# Tuning a minibinder against a sigma-70 factor

The surface this binder covers is mostly helical: a hydrophobic patch of tryptophans, leucines, alanines and a cysteine, bordered by charged side chains and a loop. It belongs to a sigma-70 family RNA polymerase sigma factor from Nocardioidaceae.

Target sequence: MTTSDDRVGALFATHAARLFAYARRYGPPELAEDLVSDAFVVAVRRHGDLPDDTGEAYAWLVGTVRKIAANQRRRDASYDRYWREAVRTYWCAGTSESPELVIAERDACLSALANLSESDRDLLLLVAWDGLTPEQAGAALGISRHTLAVRLHRARQRLTLHLVPAPAAGAATASE

Starting binder: MFEEFLKKYEGMSDEEREELLEDFVEYFKENGYGGLSEEQIKKLFERFKKRPKSRAFIFFLYILYFI

Here is the predicted structure of the unmutated complex.
Amino acid sequence: MTTSDDRVGALFATHAARLFAYARRYGPPELAEDLVSDAFVVAVRRHGDLPDDTGEAYAWLVGTVRKIAANQRRRDASYDRYWREAVRTYWCAGTSESPELVIAERDACLSALANLSESDRDLLLLVAWDGLTPEQAGAALGISRHTLAVRLHRARQRLTLHLVPAPAAGAATASE
Amino acid sequence: MFEEFLKKYEGMSDEEREELLEDFVEYFKENGYGGLSEEQIKKLFERFKKRPKSRAFIFFLYILYFI
């Protein structure tokens, strides 16, 4: 009886759908399925490296998907389109309101996210959408808790600046 | 987690949601996100108040206030 196969099987049962949703940011459903499958193959091969805590194991799997996707991203020029589509789809689920107003607000929010660097955006989505703790997000990104806290703070500030229209011209220091 | 926040937020009364947004306004002013002016903060929250059930805005509220 192998407890490692049972452990990885339990992680798959618990996390595969969640990990697939994350992987959709890198490509179409077929690519996302391959990324998830490849991450679990790595988990089987390296089961001794899996954290005992199920949440930390999920962060490990996210980090593994990120590494695999980084290698594949050199071949896929459409990455920017896939994360936008994934977010757009999530925000539109279940709405029946007038499409013109919903689309305008959604597009403004997508623009704010798009104006962030890829790394800042990834960080915000890992914590907010994927539900990782700061510690888990740091582990998935390969950065310290402190570095993550600093980057998270700056990413939120930048997001706010891109969400709000620029103020009218006319600084207080104008000489008149 | 955002899914839990979203479920709770969607179950709030209009009065509960407005109170939450007022708390967010105060938090936002005290923390000075990106150096926004008071007028810009006001405009942002008027947009949230107009569409309190927009998933995009709820997601941003969660990001800016709760994480």

The 67-residue binder lays its fourth helix across the patch, with its other helices touching the margins. Residues numbered 90 and above always belong to the target. All structures and binding effects here come from computation, with nothing measured at the bench. Each variant is built on the incumbent, the best design so far.

## 1. Positions 6, 44, 48 and 64

Problem: This variant puts methionine in place of Leu6, tyrosine in place of Leu44, tryptophan in place of Phe48 and phenylalanine in place of Leu64. Leu44 rests on target Leu163 and Val164; the others only graze the target. What happens to binding?

Solution: Predicted binding is reduced, and the incumbent stays. No reliable pose emerges. Added bulk may be responsible, but no single mutation can be blamed.

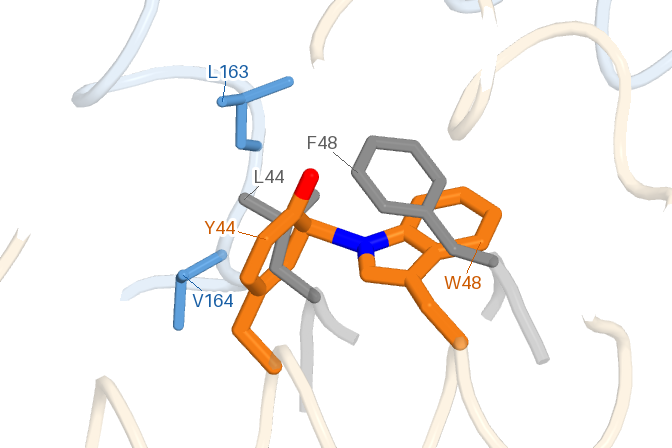
Tyrosine in place of Leu44 and tryptophan in place of Phe48, with old side chains gray, new ones orange, and target Leu163 and Val164 blue. The close-ups each come from a single predicted structure, whose polar contacts are dashed; a bond that most other predictions lack is treated as absent in the text.

## 2. Position 33

Problem: Loop residue Tyr33 hydrogen-bonds to target Arg156 and lies against Gln157 and Thr160. Could methionine in its place boost binding?

Solution: No, predicted binding stays level, so tyrosine remains. Methionine touches Arg156 and Gln157 without the hydrogen bond, suggesting that bond is dispensable.

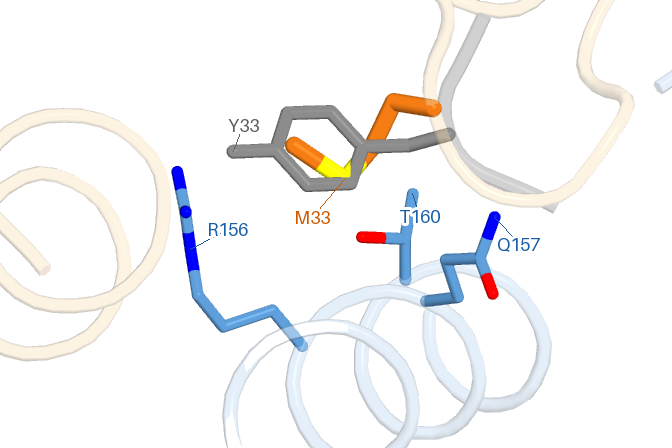
Methionine in place of Tyr33, beside target Arg156, Gln157 and Thr160.

## 3. Positions 40, 51, 54 and 63

Problem: Gln40 touches target Val164 and Pro167, Arg51 forms a salt bridge with Glu105, Ser54 brushes that glutamate, and Ile63 sits against Ala128 and Leu159. Does the interaction weaken with arginine in place of Gln40, histidine in place of Arg51, lysine in place of Ser54 and glutamine in place of Ile63?

Solution: Yes, the predicted interaction weakens sharply, leaving no dependable pose, and the variant is dropped. Polar glutamine on hydrophobic ground is one possible cause among several.

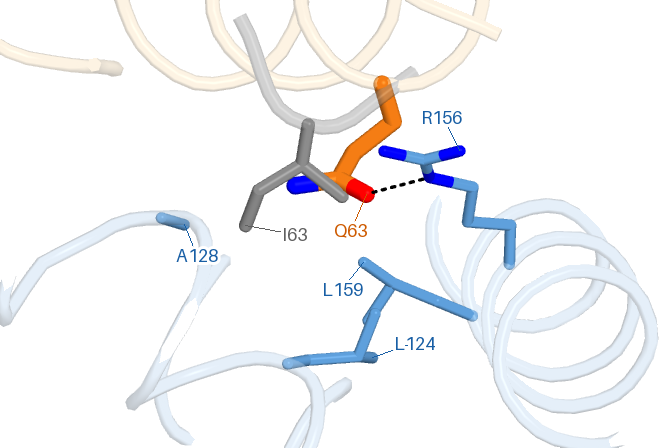
Glutamine in place of Ile63, near target Leu124, Ala128, Arg156 and Leu159.

## 4. Position 56

Problem: Ala56, early in the fourth helix, touches target Trp91 and Cys109. Does proline in its place make a better binder?

Solution: No, modelled binding stays about the same, and alanine is kept. Proline retains both contacts and adds Arg106. It is probably tolerated because a helix's first turn does not need the backbone NH that proline lacks.

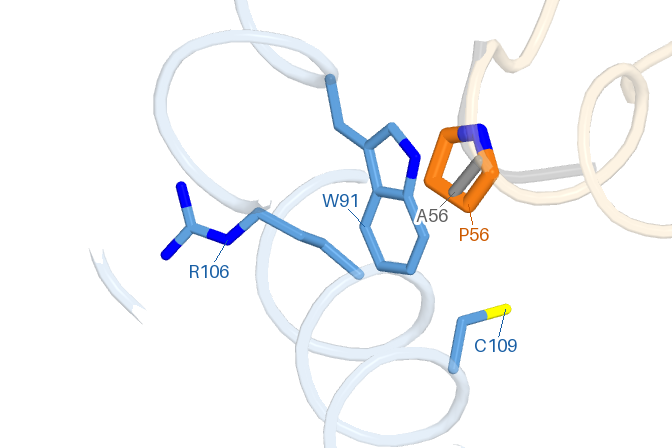
Proline in place of Ala56, with target Trp91, Arg106 and Cys109.

## 5. Position 67

Problem: The terminal Ile67 contacts target Val127 and Ala128, and its backbone hydrogen-bonds to Arg156. True or false: valine in place of Ile67 changes binding very little?

Solution: True, by prediction, so isoleucine stays. Valine trades Ala128 for Leu152 and keeps the backbone bond, which presumably depends little on the side chain.

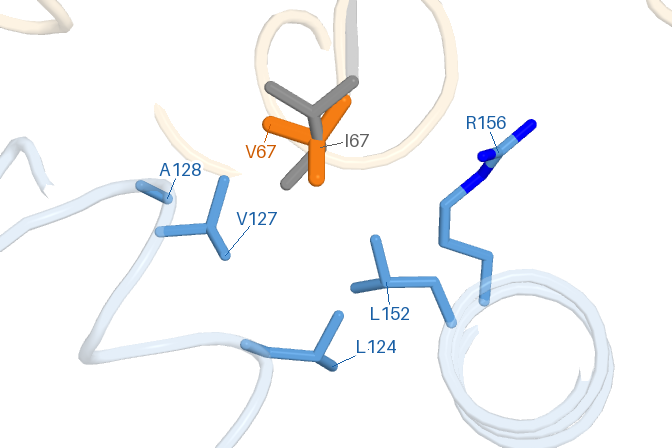
Valine in place of Ile67, near target Val127, Ala128, Leu152 and Arg156.

## 6. Positions 28 and 56

Problem: Phe28, in the second helix, leans on target Thr160, while Ala56 meets Trp91 and Cys109. What is the consequence of proline in place of Phe28 and tyrosine in place of Ala56?

Solution: Computed binding falls, and neither is kept. Tyrosine additionally reaches Glu105, Ala108 and Leu163, but Pro28 makes no lasting contact, the pose shifts, and hydrogen bonds to Tyr90 and Arg156 disappear. Proline may distort its helix, or tyrosine may wedge the binder aside.

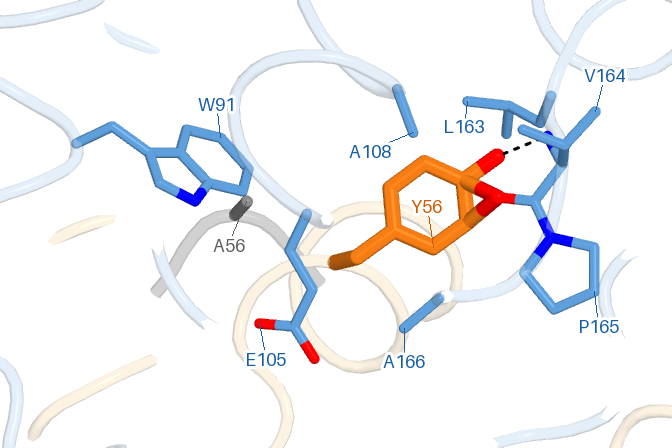
Tyrosine in place of Ala56, among target Trp91, Glu105, Ala108 and Leu163.

## 7. Positions 33, 40, 44 and 60

Problem: Tyr33 bonds to target Arg156, Gln40 and Leu44 meet Val164, and Phe60 fills a pocket lined by Trp91, Cys109, Ala112, Leu113, Leu159 and Leu163. Could isoleucine in place of both Tyr33 and Phe60, methionine in place of Gln40 and tyrosine in place of Leu44 boost binding?

Solution: No, binding is expected to stay level, and the incumbent holds. Ile33 nearly leaves the target, Met40 touches Pro167, Tyr44 touches Val164, and Ile60 loses Trp91 and Ala112. New contacts elsewhere, including binder Phe28 with Val164, may compensate.

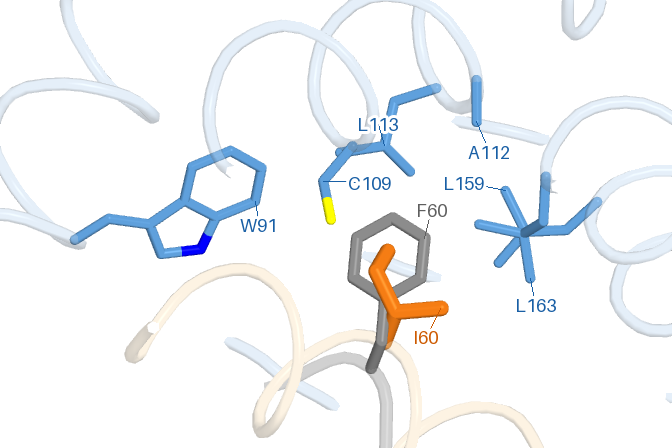
Isoleucine in place of Phe60, with target Trp91, Cys109, Leu113, Leu159 and Leu163.

## 8. Position 60

Problem: Phe60 spans the target pocket from Trp91 to Leu163. Does leucine in place of Phe60 weaken the interaction?

Solution: No, the modelled interaction is essentially unaffected, and the incumbent stands. Leucine reaches only Cys109, Leu159 and Leu163, while binder Ile63 picks up Leu124. The pocket apparently does not require an aromatic ring.

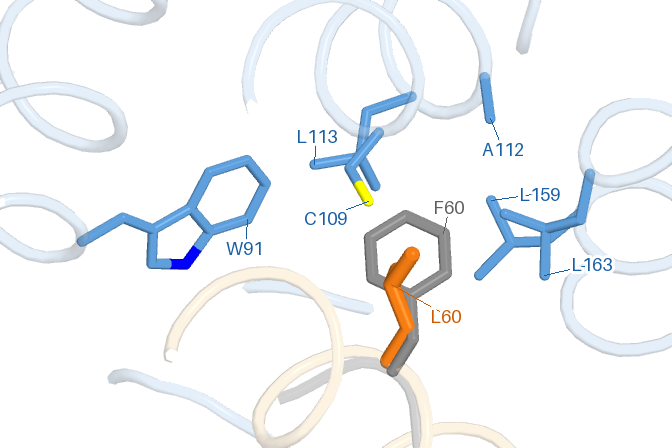
Leucine in place of Phe60, with target Trp91, Cys109, Leu159 and Leu163.

## 9. Position 40

Problem: Gln40 extends from the third helix to the target loop at Val164 and Pro167. Does valine in its place improve binding?

Solution: No, it is predicted to bind worse, so glutamine stays. Valine keeps only Val164, which binder Leu36 loses, and Tyr33 parts from Thr160. A short, branched side chain may lack the reach to seat this edge.

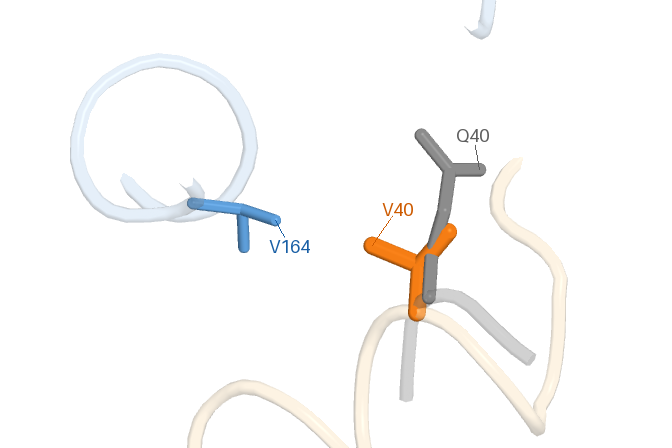
Valine in place of Gln40 beside target Val164, with the old binder overlaid on the new pose.

## 10. Position 34

Problem: Loop residue Gly34 only skims target Gln157 and Leu161. True or false: leucine in place of Gly34 makes little difference to binding?

Solution: True, as computed, and glycine remains. Leucine settles against Arg156 and Gln157, but neighbouring Tyr33 gives up its packing on those same residues, so gain and loss plausibly cancel.

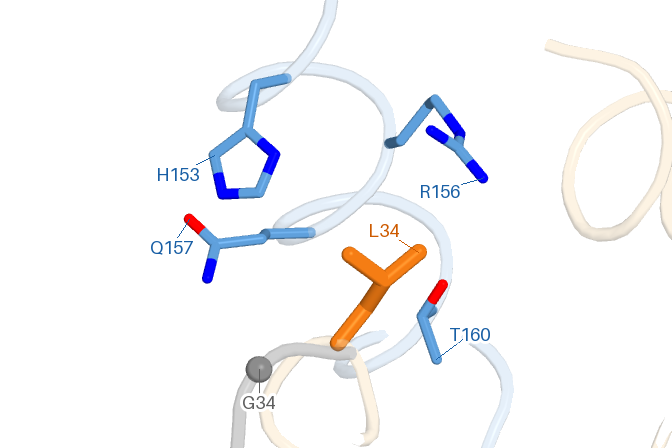
Leucine in place of Gly34 near target Arg156 and Gln157, with the old binder overlaid on the new pose.

## 11. Position 40

Problem: Gln40 lies against target Val164 and Pro167. How does tyrosine in place of Gln40 affect binding?

Solution: Predicted binding is greatly reduced, and the variant is discarded. The pose is too uncertain to read contacts from. Since valine also hurts and methionine passes in combination, this site may prefer a flexible, unbranched chain.

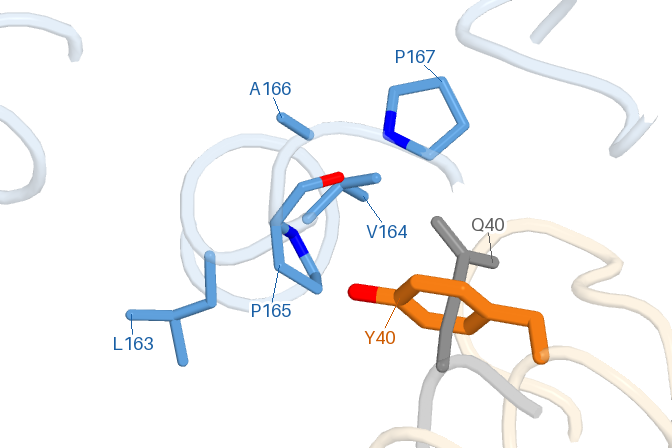
Tyrosine in place of Gln40, alongside target Leu163 through Pro167.

## 12. Position 44

Problem: Leu44 rests on target Leu163 and Val164. Could tryptophan in its place strengthen binding?

Solution: No, computed binding holds steady, and leucine is retained. The larger ring touches only Leu163, suggesting that there is room for bulk here but little to gain from it.

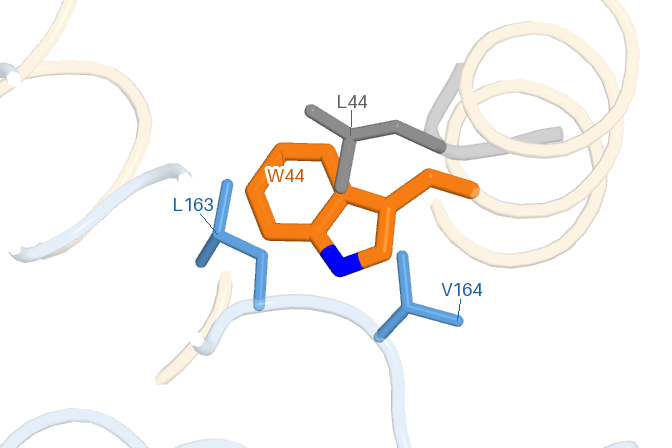
Tryptophan in place of Leu44, beside target Leu163 and Val164.

## 13. Position 57

Problem: Phe57, in the fourth helix, contacts target Glu105 and Cys109. Does leucine in place of Phe57 weaken the interaction?

Solution: No, the predicted interaction tightens, making this variant the incumbent. Leucine keeps both contacts. Farther along the helix, Ile63 gains target Leu124 and Leu64 gains Arg156 and Leu159, although Tyr33 and Leu36 lose some packing. The smaller side chain may let the whole helix seat more closely.

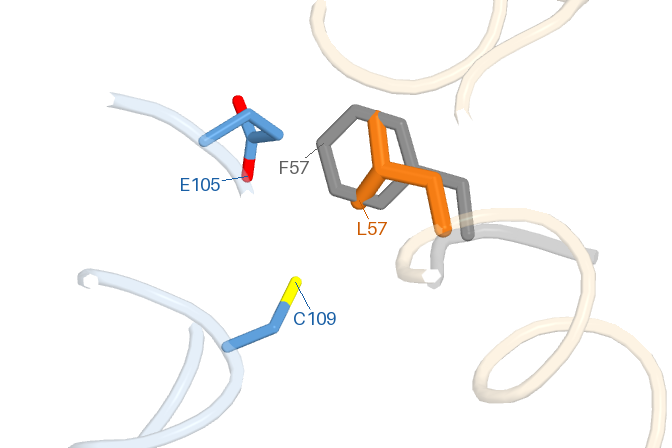
Leucine in place of Phe57, with target Glu105 and Cys109.

## 14. Positions 54 and 60

Problem: Ser54 hardly reaches target Glu97 and Glu105, while Phe60 occupies the hydrophobic pocket. Do asparagine in place of Ser54 and methionine in place of Phe60 make a better binder?

Solution: Yes, modelled binding goes up, and both are carried forward. Asn54 meets Glu105, Met60 keeps every pocket contact except Ala112, and binder Ala56 gains Arg106. Flexible methionine may fit the pocket better, and asparagine may suit the polar rim, but their effects cannot be separated.

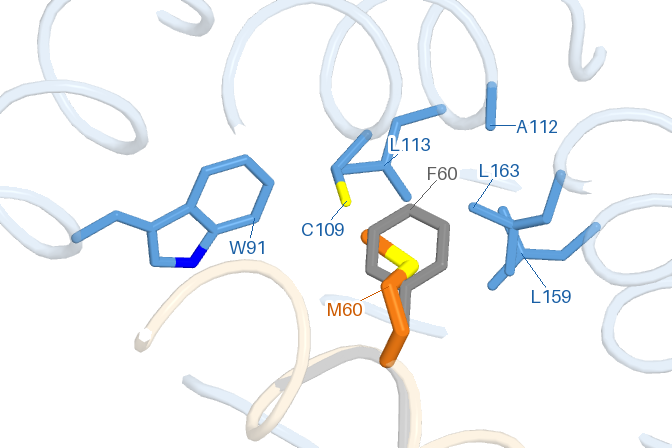
Methionine in place of Phe60, among target Trp91, Cys109, Leu113, Leu159 and Leu163.

## 15. Positions 2 and 3

Problem: Phe2 lies against target Tyr90, which Glu3 now only grazes. True or false: leucine in place of Phe2 and tryptophan in place of Glu3 change binding very little?

Solution: True, by prediction, and neither is adopted. Leu2 touches Tyr90 and Trp129, while Trp3 scarcely engages. Rearranging this edge seems to offer little.

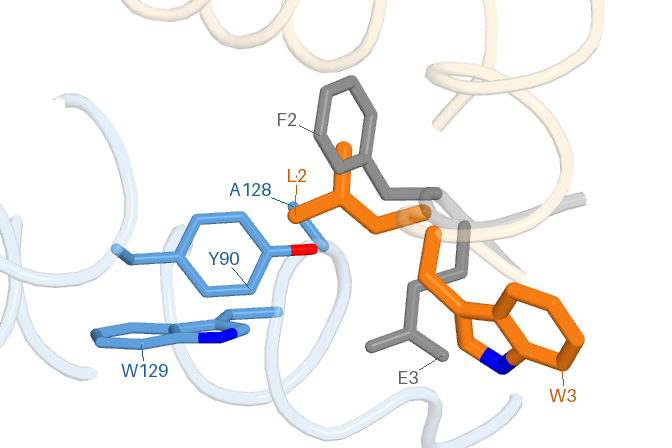
Leucine in place of Phe2 and tryptophan in place of Glu3, near target Tyr90, Ala128 and Trp129.

## 16. Positions 28 and 59

Problem: Phe28 touches target Thr160, and Phe59 nestles among Trp91, Leu125, Ala128 and Trp129. What follows from glutamine in place of Phe28 and glutamate in place of Phe59?

Solution: Predicted binding is reduced, so both phenylalanines stay. Gln28 merely brushes Thr160, and Glu59 hydrogen-bonds to Trp91 but loses the ring's packing. A charge in this hydrophobic hollow is probably costly, though either mutation could contribute.

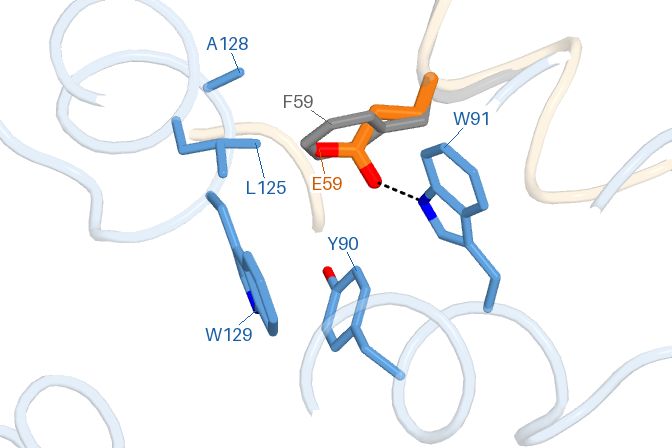
Glutamate in place of Phe59, among target Trp91, Leu125, Ala128 and Trp129.

## 17. Positions 1, 33, 51 and 55

Problem: In the incumbent, Met1 touches target Gly131, Tyr33 meets His153 and bonds to Arg156, and Arg51 touches Leu101. Arg55 lies on Trp91 and hydrogen-bonds to the Ala93 backbone. Could serine in place of Met1, asparagine in place of Tyr33, glycine in place of Arg51 and leucine in place of Arg55 boost binding?

Solution: Yes, binding is predicted to rise, and all four are kept. Leu55 stays on Trp91, a reasonable partner for a nonpolar side chain, while the other three make no persistent target contact. The contacts alone do not explain the gain.

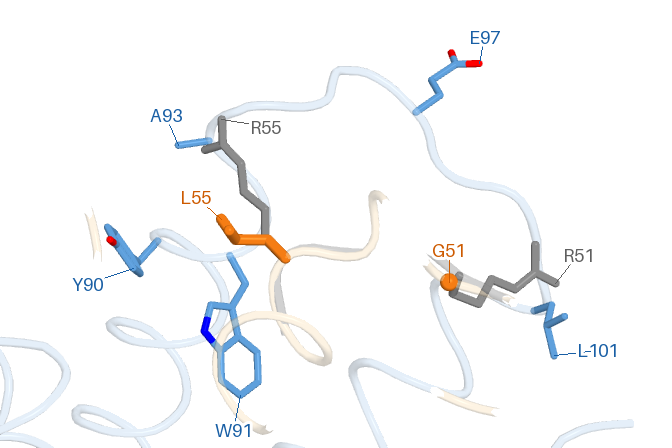
Leucine in place of Arg55 and glycine in place of Arg51, near target Trp91, Ala93 and Leu101.

## What this target wants

The best design is variant 17, which also carries Leu57, Asn54 and Met60 from variants 13 and 14. It is predicted to bind far better than the starting binder, with a confidently modelled interface.

Final sequence: SFEEFLKKYEGMSDEEREELLEDFVEYFKENGNGGLSEEQIKKLFERFKKGPKNLALIFMLYILYFI

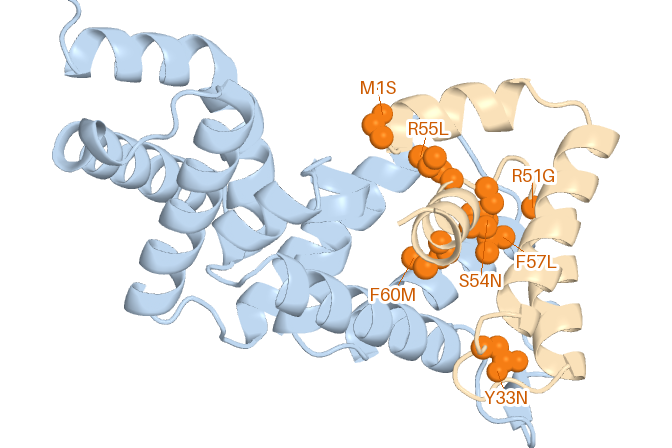
The final complex, with the target pale blue, the binder pale orange, and side chains that differ from the start as orange spheres.

The predictions favor a hydrophobic face on the binder's fourth helix. Phe59 sits between target Trp91 and Trp129, Met60 fills the pocket around Cys109, and Ile63 covers Leu124, Ala128 and Leu159, with Leu55 and a compact residue at 56 also resting on Trp91. Size alone is not rewarded: leucine beats phenylalanine at 57, and position 60 accepts several nonpolar side chains.

Polar contacts line the rim. In the final design, target Arg156 hydrogen-bonds to binder Tyr27 and the backbones of Ile63, Leu64 and Ile67. Binder Arg47 pairs with Glu105, and Asn54 bonds to the Val102 backbone. Around target Thr160 and Val164, the predictions favor keeping Phe28, a hydrophobic residue at 44 and a flexible one such as glutamine at 40.

They argue most directly against valine or tyrosine at 40. With less certainty, because the mutations come in groups, they also disfavor polar or charged residues at 59 and 63, a large ring at 56, and proline or glutamine at 28.